Substitutions in an antibody Fv designed against 6-carboxy-5,6,7,8-tetrahydropterin synthase

An aspartate on a helix, lying between an arginine and a hydrophobic patch, was the most distinctive residue of the site studied on bacterial 6-carboxy-5,6,7,8-tetrahydropterin synthase. All structures and binding changes described here were computed, and none was checked by measurement.

Target sequence: MPGIYDICVQDHFAAAHSLRGYDGNCSNLHGHNWVIEAHIRCTKLNQLGMGIDFRDVKGVVKDVLSKLDHTNLNEVAEFGSINPTAENLAKFLYSELSRRLNTEFIKVQKIMVFESPGCGSSYQEI

Starting Fv: VH: QITLKESGPTLVKPTQTLTLTCSFSGFSLTSANEAVGWIRQPPGKALEWLALIRYNDDTLHTTSLKTRLTISKDTSKNQVVLTMTNMDPVDTATYYCARIIFSPLSFSSIFDIWGQGTTVTVSS VL: ELVLTQPPSVSAAPGQKVTISCSGSSSNLGYHGVSWYQQLPGTAPKLLIYDNNERPSGIPDRFSGSKSGTSATLGITGLQTGDEADYYCGTLRILLGPGVFGGGTELTVL

Here is the predicted structure of the unmutated complex.
């Protein structure tokens, strides 16, 4: 079986959200320092022995997160009709990062989103 | 057997919108390693990359022209279309489309097959 | 920055060797490969070298490339009058653009 290399890039952003239709305090607008982990699968190494340059990956992640940072997630177009939960954020980020990063040899494997330390959701596709 | 060919107007007036079509054959722009890009070259000057579109409709544009450029594709016709708004005489150039292949060995792109180019003059 | 610097011109006699340099930075040539393009007078550019030193099919072995650190070199041996052209180095980062070409080098065969 061919070898596989997985890399992990972590970043964060600050944003507010509220959960529409829920009974309780989470229905009120509140903020989090969201942490995300992008897990990237590489099937080849370059001439320097790298699957991908971490600086390139972090640049793409920062660019995608810049659309969410310091916003109310409920007002972001992608969350107009669905609640901006950690689960839905993970799926959204998976889709956006896959579109930006995937090549024949590089594939986004999984995105994790943490609403708070120890409380996170992930999204992946097979 | 891969070819690309540019088509569109050769003369455009200032402020008009330029629309160029790249018609290609020998590949279908369906591989995750494939893109089609546009490059221009003003008379007697260097090559300038403008934009690209990937198999999945992801696009990149040169920063200086981002607000003026739109790139799209129709894979059923094997065509990529570049639109540039608010043309000015400084935009007079030969416009090329080219296939872009992402290289795993160097983590960079290669403009491996180029069209013959189409010269666009912007003049009153 | 995303700047590739080339000498504006080089010249040599038929049969001789010439080199064309391309200087960049760690953010482009340090981690990413270089490609070289030949543009004969009145024609479209043509891929000459990719992945620093690889030749596409049909490119003779008197064309060679190398990269060391943030600098790349195109070498041409057995120079012919048909080699008179503009030569561009280039790189495009896999994920972020923009595409970057050097300013071009005009080769004259005297």
């Amino acid at each position: 079986m061919p070898g596989i290399y997985d890399i992990c890039v972590q970043d964060h952003f600050a944003a507010a959200h509220s959960l529409r239709g829920y009974d309780g305090n989470c229905s009120n607008l509140h903020g989090h320092n969201w942490v995300i982990e992008a897990h990237i699968r590489c099937t080849k190494l370059n001439q320097l022995g790298m699957g991908i340059d971490f600086r390139d990956v972090k640049g793409v992640v920062k660019d995608v997160l810049s659309k969410l940072d310091h916003t109310n997630l409920n007002e972001v177009a992608e969350f107009g009709s669905i609640n901006p939960t950690a689960e839905n954020l993970a799926k959204f980020l998976y889709s956006e990062l896959s579109r930006r990063l995937n090549t024949e040899f590089i594939k986004v494997q999984k995105i994790m989103v943490f609403e708070s330390p120890g409380c996170g959701s992930s999204y992946q596709e097979i | 057997q891969i070819t690309l060919k540019e088509s569109g107007p050769t003369l455009v007036k200032p402020t008009q919108t330029l629309t160029l079509t790249c018609s290609f054959s020998g590949f279908s722009l369906t591989s995750a390693n494939e893109a089609v890009g546009w490059i221009r070259q003003p008379p007697g000057k260097a090559l300038e990359w403008l934009a690209l579109i990937r198999y999945n409709d992801d696009t990149l544009h040169t920063t200086s022209l981002k607000t003026r450029l739109t790139i799209s594709k129709d894979t059923s016709k094997n065509q990529v279309v570049l639109t540039m708004t608010n043309m000015d005489p400084v935009d007079t150039a030969t416009y090329y489309c080219a296939r872009i292949i992402f290289s795993p060995l160097s983590f960079s792109s290669i403009f491996d097959i180029w069209g013959q180019g189409t010269t666009v003059t912007v003049s009153s | 920055e995303l700047v590739l610097t080339q000498p504006p011109s080089v010249s040599a006699a038929p049969g001789q060797k010439v080199t064309i340099s391309c200087s960049g930075s760690s953010s482009n040539l340090g981690y990413h490969g270089v490609s070289w393009y030949q543009q004969l007078p009145g024609t479209a550019p043509k891929l000459l070298i990719y992945d620093n030193n690889e030749r596409p099919s049909g490119i003779p072995d008197r064309f060679s490339g190398s990269k060391s650190g943030t600098s790349a070199t195109l070498g041409i041996t057995g120079l012919q009058t048909g080699d008179e052209a503009d030569y561009y180095c280039g790189t495009l980062r896999i994920l972020l653009g923009p595409g970057v070409f050097g300013g071009g080098t005009e080769l004259t065969v005297l």

Residues were numbered sequentially along each chain, not by an antibody convention; those marked VH or VL belong to the binder, the rest to the target. At the start, VL R93 formed a salt bridge with the aspartate, D56, while VH F107, VL L95 and VL L96 covered the patch around I52, V60 and L101. VH N33, VH R54 and VH N56 hydrogen-bonded to the backbone between R99 and E104. Each mutant was built on, and compared with, the best design so far, termed the baseline.

The first mutant combined VH D58L/P104E with VL Y31R/L95F. VH D58 had formed a salt bridge with R99, VH P104 had rested on F105, VL Y31 on R55, and VL L95 on I52 and L101. The predicted interaction gained strength, and this mutant became the baseline. VL F95 reached D56 and T103 as well, VH E104 added a hydrogen bond to T103, and VH L58 lay against R99 and R100. These contacts may have outweighed the lost salt bridge, a lost bond from VH N33 to the target's E104 side chain, and the placement of positive VL R31 beside R55, but no substitution could be credited from this mutant alone.

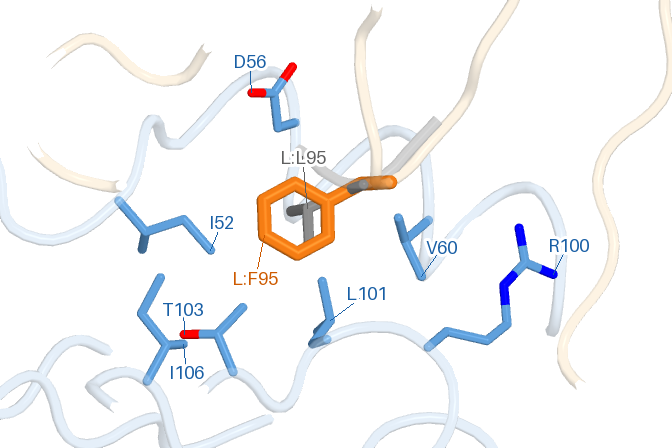
VL L95F near I52, D56, L101 and T103, with the old side chain gray, the new one orange and target residues blue. The close-ups each come from a single predicted structure, whose polar contacts are dashed; only those that persist from model to model count as bonds in the text.

VH L58Q/F107R replaced the leucine against R99 and R100 and the CDR-H3 phenylalanine spanning N46 and M50 through D53. The predicted outcome was a loss of affinity. VH Q58 kept both neighbours, whereas VH R107 touched only N46 and the G51 backbone, to which it hydrogen-bonded. A charged side chain probably suited this largely nonpolar loop poorly, though the glutamine may also have contributed.

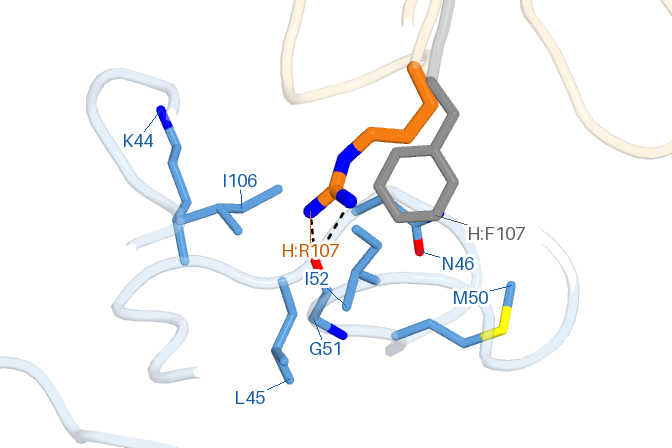
VH F107R beside N46, M50, G51 and I52.

In VH A32H/N56Y, the original alanine had contacted T103 and E104, and the asparagine had bonded to the R99 backbone. Once these substitutions were in the sequence, computed affinity was far lower. VH H32 lay against N102 and T103, and VH Y56 touched R99 without the hydrogen bond. Losing that bond and fitting rings where small residues had sat were both plausible costs.

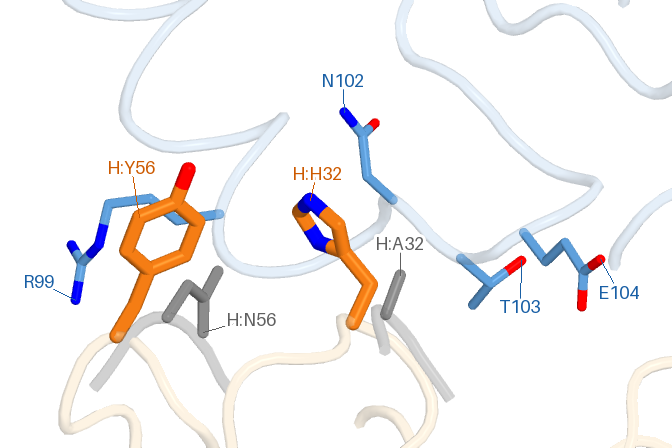
VH A32H/N56Y with R99, N102, T103 and E104.

VH L105T was paired with VL F95L, changing a leucine that grazed N46 and Q47 and the ring that met I52, D56, L101 and T103. The modelled hold on the target loosened. VH T105 gained packing and a backbone hydrogen bond with Q47, but VL L95 reached only I52 and L101. VH F107 also traded M50 and D53 for I106, and VL L96 left G59. Thinner coverage of the hydrophobic patch was the likely cause.

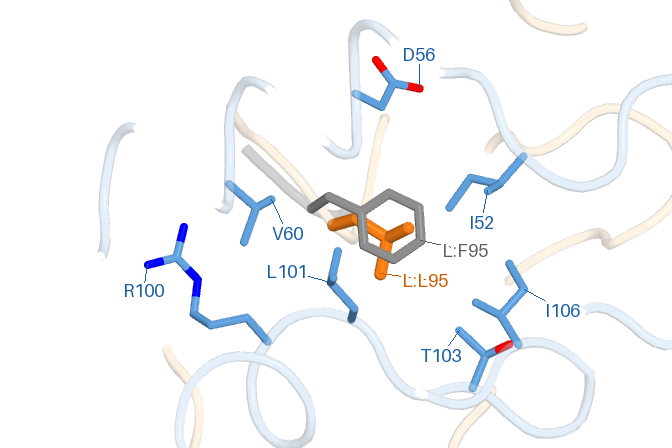
VL F95L among I52, D56, L101 and T103.

The next mutant carried VH N33D/E104R/L105Y and VL L96N. Previously, VH N33 had bonded to the target's E104 backbone, VH E104 had bonded to T103 and rested on F105, VH L105 had grazed N46 and Q47, and VL L96 had covered G59 and V60. The substitutions were predicted to make the binder less sticky. VH D33 and VH Y105 behaved much like their predecessors, but VH R104 exchanged the T103 bond for contact with K44, VL N96 retained only V60, and VL F95 lost D56. The missing bond and a polar residue on a nonpolar helix face may both have hurt.

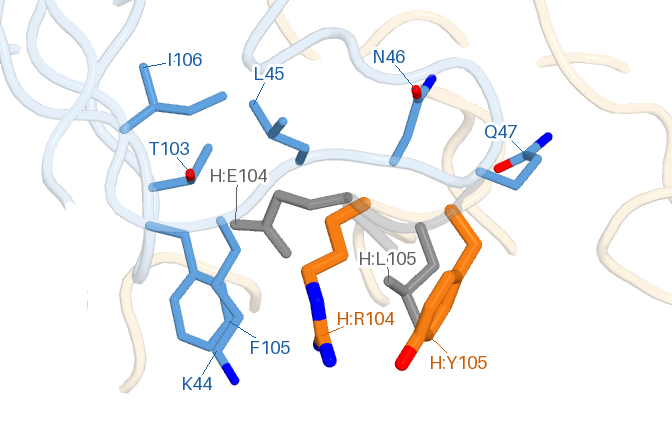
VH E104R/L105Y with K44, N46, Q47, T103 and F105.

VH A32V with VL F95M altered the alanine beside T103 and E104 and, again, the ring against I52, D56, L101 and T103. The computed interaction lost strength against the baseline. VH V32 kept the alanine's partners, while VL M95, like leucine before it, missed D56 and T103. This suggested that a broad aromatic ring filled the site better than an aliphatic chain, although neither replacement was tested alone.

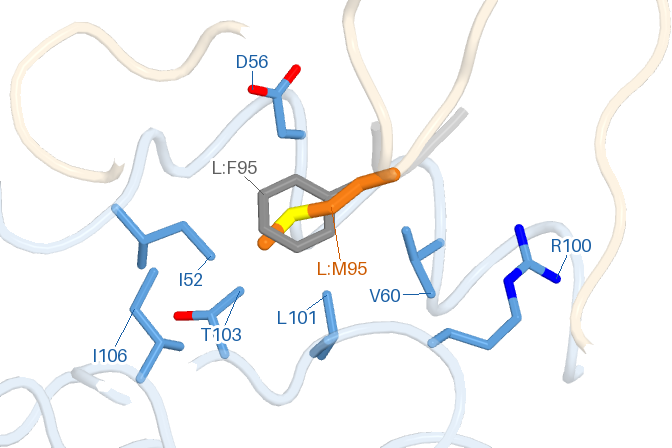
VL F95M among I52, D56, L101 and T103.

VH L58N with VL R31Y replaced the leucine on R99 and R100 and the arginine next to R55. A gain of affinity was predicted, and both substitutions were carried forward. VH N58 contacted R100, and the restored VL Y31 lay against R55. Relief of repulsion between neighbouring positive charges was the simplest explanation, though a polar residue at VH 58 may also have suited its arginine-rich surroundings.

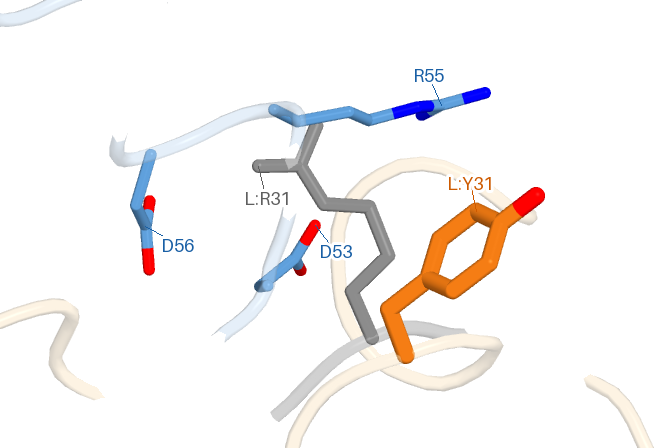
VL R31Y beside D53, R55 and D56.

VH R54S/D57T changed a CDR-H2 arginine that bonded to the backbone of R99, R100 and N102, and an aspartate that only skimmed R99. With these in place, expected affinity was far lower. The mutant could not be placed reliably on the target, so its contacts were unknown. Serine was presumably too short to reproduce the arginine's hydrogen bonds at the end of the helix.

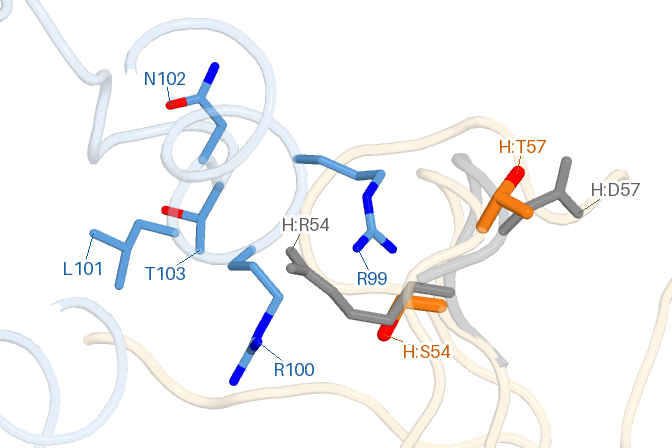
VH R54S/D57T, laid onto the earlier design's pose, near R99, R100 and N102.

VH Y55H/N58Q/L105N was combined with VL R93L. In the baseline, VH Y55 had brushed N102, VH N58 had touched R100, VH L105 had shared a backbone hydrogen bond with Q47, and VL R93 had paired with D56. The predicted hold loosened greatly. VL L93 still touched D56 but could not complement its charge. VH H55 had no stable contact, VH Q58 met R99 and R100, and VH N105 kept the backbone bond. Elsewhere, VH F107 lost M50 and D53, and VL Y31 lost R55. The broken salt bridge was the leading suspect among these simultaneous changes.

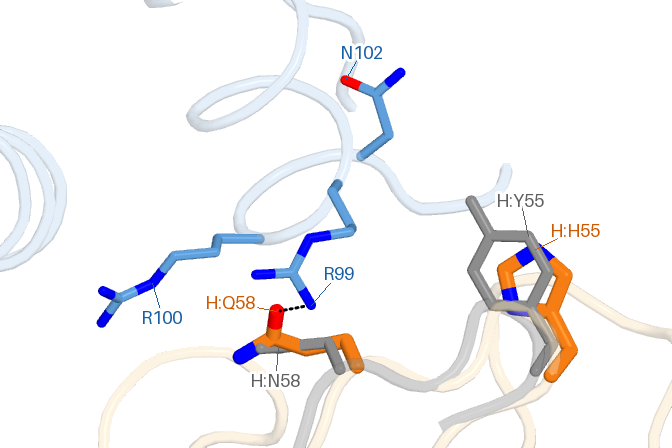
VH Y55H/N58Q with R99, R100 and N102.

VH N33S with VL Y31A shortened the asparagine bonded to the target's E104 backbone and the tyrosine lying on R55. In the model, this rendered the binder less sticky. Both new side chains scarcely reached their former partners, and a new backbone hydrogen bond from VL S26 to R55 apparently did not compensate.

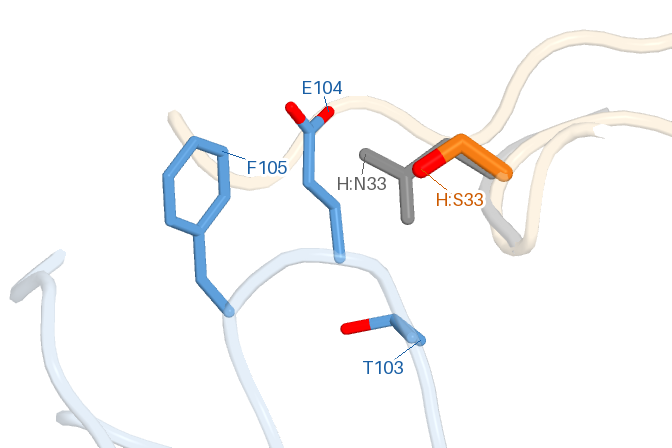
VH N33S beside the target's T103, E104 and F105.

VH E104Y/F107S replaced the glutamate contacting T103 and F105 and the phenylalanine spread over N46 and M50 through D53. The predicted interaction kept about the strength of the baseline, which was retained. VH Y104 lay against K44 and F105, and VH S107 hydrogen-bonded to N46. These contacts may have offset the lost packing and T103 bond, but they did not clearly explain the tolerance.

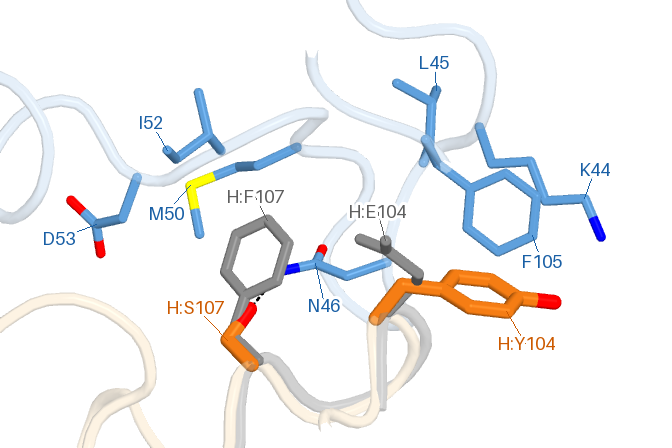
VH E104Y/F107S with K44, N46, M50, I52, D53 and F105.

VL G30E/G33A replaced two CDR-L1 glycines, neither in stable contact with the target. The predicted outcome was a gain of affinity, and the mutant became the baseline. Neither new residue engaged the target steadily, and VH L105 lost its backbone bond to Q47, so contacts did not account for the result. Replacing flexible glycines might have steadied the loop.

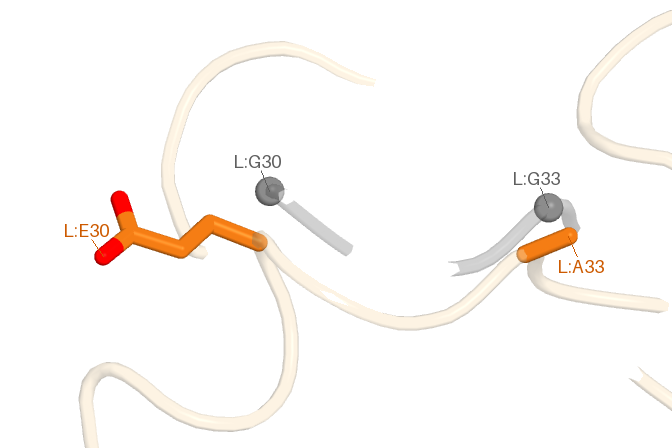
VL G30E/G33A, with no target residue close enough to be drawn.

VH L105P with VL R93K changed the leucine grazing N46 and Q47 and the arginine paired with D56. Once both were introduced, computed affinity was lower. Yet VL K93 kept the salt bridge, VH P105 made a backbone bond with Q47, and CDR-H1 gained contacts with the target's E104. The contacts therefore gave no clear reason; lysine may have paired less well than arginine, or proline may have strained CDR-H3.

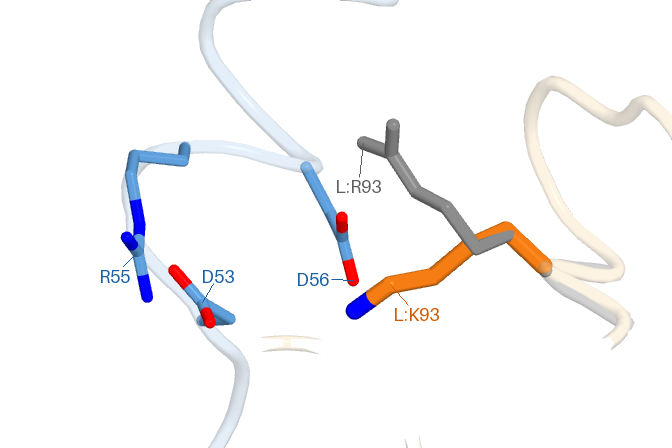
VL R93K beside D53, R55 and D56.

VH L60F/L105P joined the same proline substitution, near N46 and Q47, to replacement of a leucine with no stable target contact. The modelled hold loosened greatly. VH F60 reached R100, VH P105 again bonded to Q47, and further contacts appeared elsewhere, but VH E104 lost its bond to T103. Distortion by proline or crowding by the new ring was possible, although the contacts did not explain so large a loss.

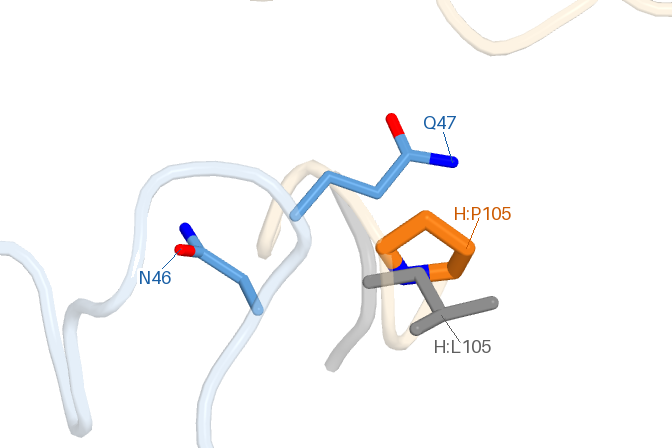
VH L105P beside N46 and Q47.

The best design thus carried VH D58N/P104E and VL G30E/G33A/L95F. It was predicted to bind far better than the starting Fv, and its interface was modelled with confidence.

Final Fv: VH: QITLKESGPTLVKPTQTLTLTCSFSGFSLTSANEAVGWIRQPPGKALEWLALIRYNDNTLHTTSLKTRLTISKDTSKNQVVLTMTNMDPVDTATYYCARIIFSELSFSSIFDIWGQGTTVTVSS VL: ELVLTQPPSVSAAPGQKVTISCSGSSSNLEYHAVSWYQQLPGTAPKLLIYDNNERPSGIPDRFSGSKSGTSATLGITGLQTGDEADYYCGTLRIFLGPGVFGGGTELTVL

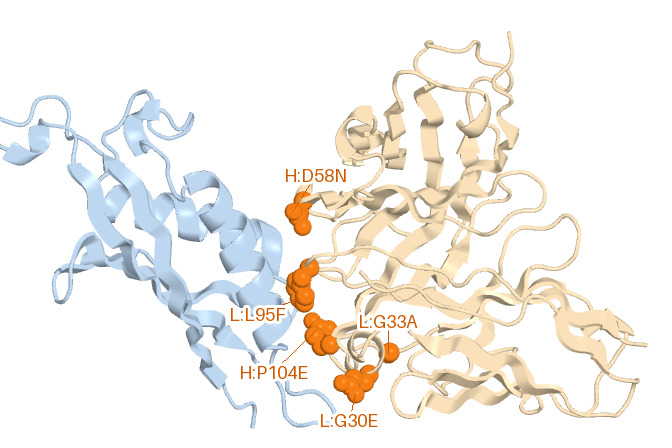
The final complex, with the target pale blue, the binder pale orange and side chains that differ from the start as orange spheres.

Overall, the predictions favored arginine at VL 93 opposite D56, together with arginine at VH 54 and asparagines at VH 33 and VH 56 to hydrogen-bond with the backbone from R99 to E104. Over the hydrophobic patch they favored phenylalanine at VL 95 and leucine at VL 96. Tyrosine at VL 31 suited R55, asparagine at VH 58 suited R99 and R100, and glutamate at VL 30 with alanine at VL 33 helped without steady contact. Glutamate at VH 104 and phenylalanine at VH 107 served T103, F105 and the I52 loop, although a tyrosine and serine pair did about as well. Because substitutions always came in groups, these preferences remained inferences. The predictions argued against positive charge beside R55 or at VH 104 and VH 107, shortening the residues that bonded to the target's backbone, larger side chains at VH 32, VH 56 and VH 60, and proline at VH 105.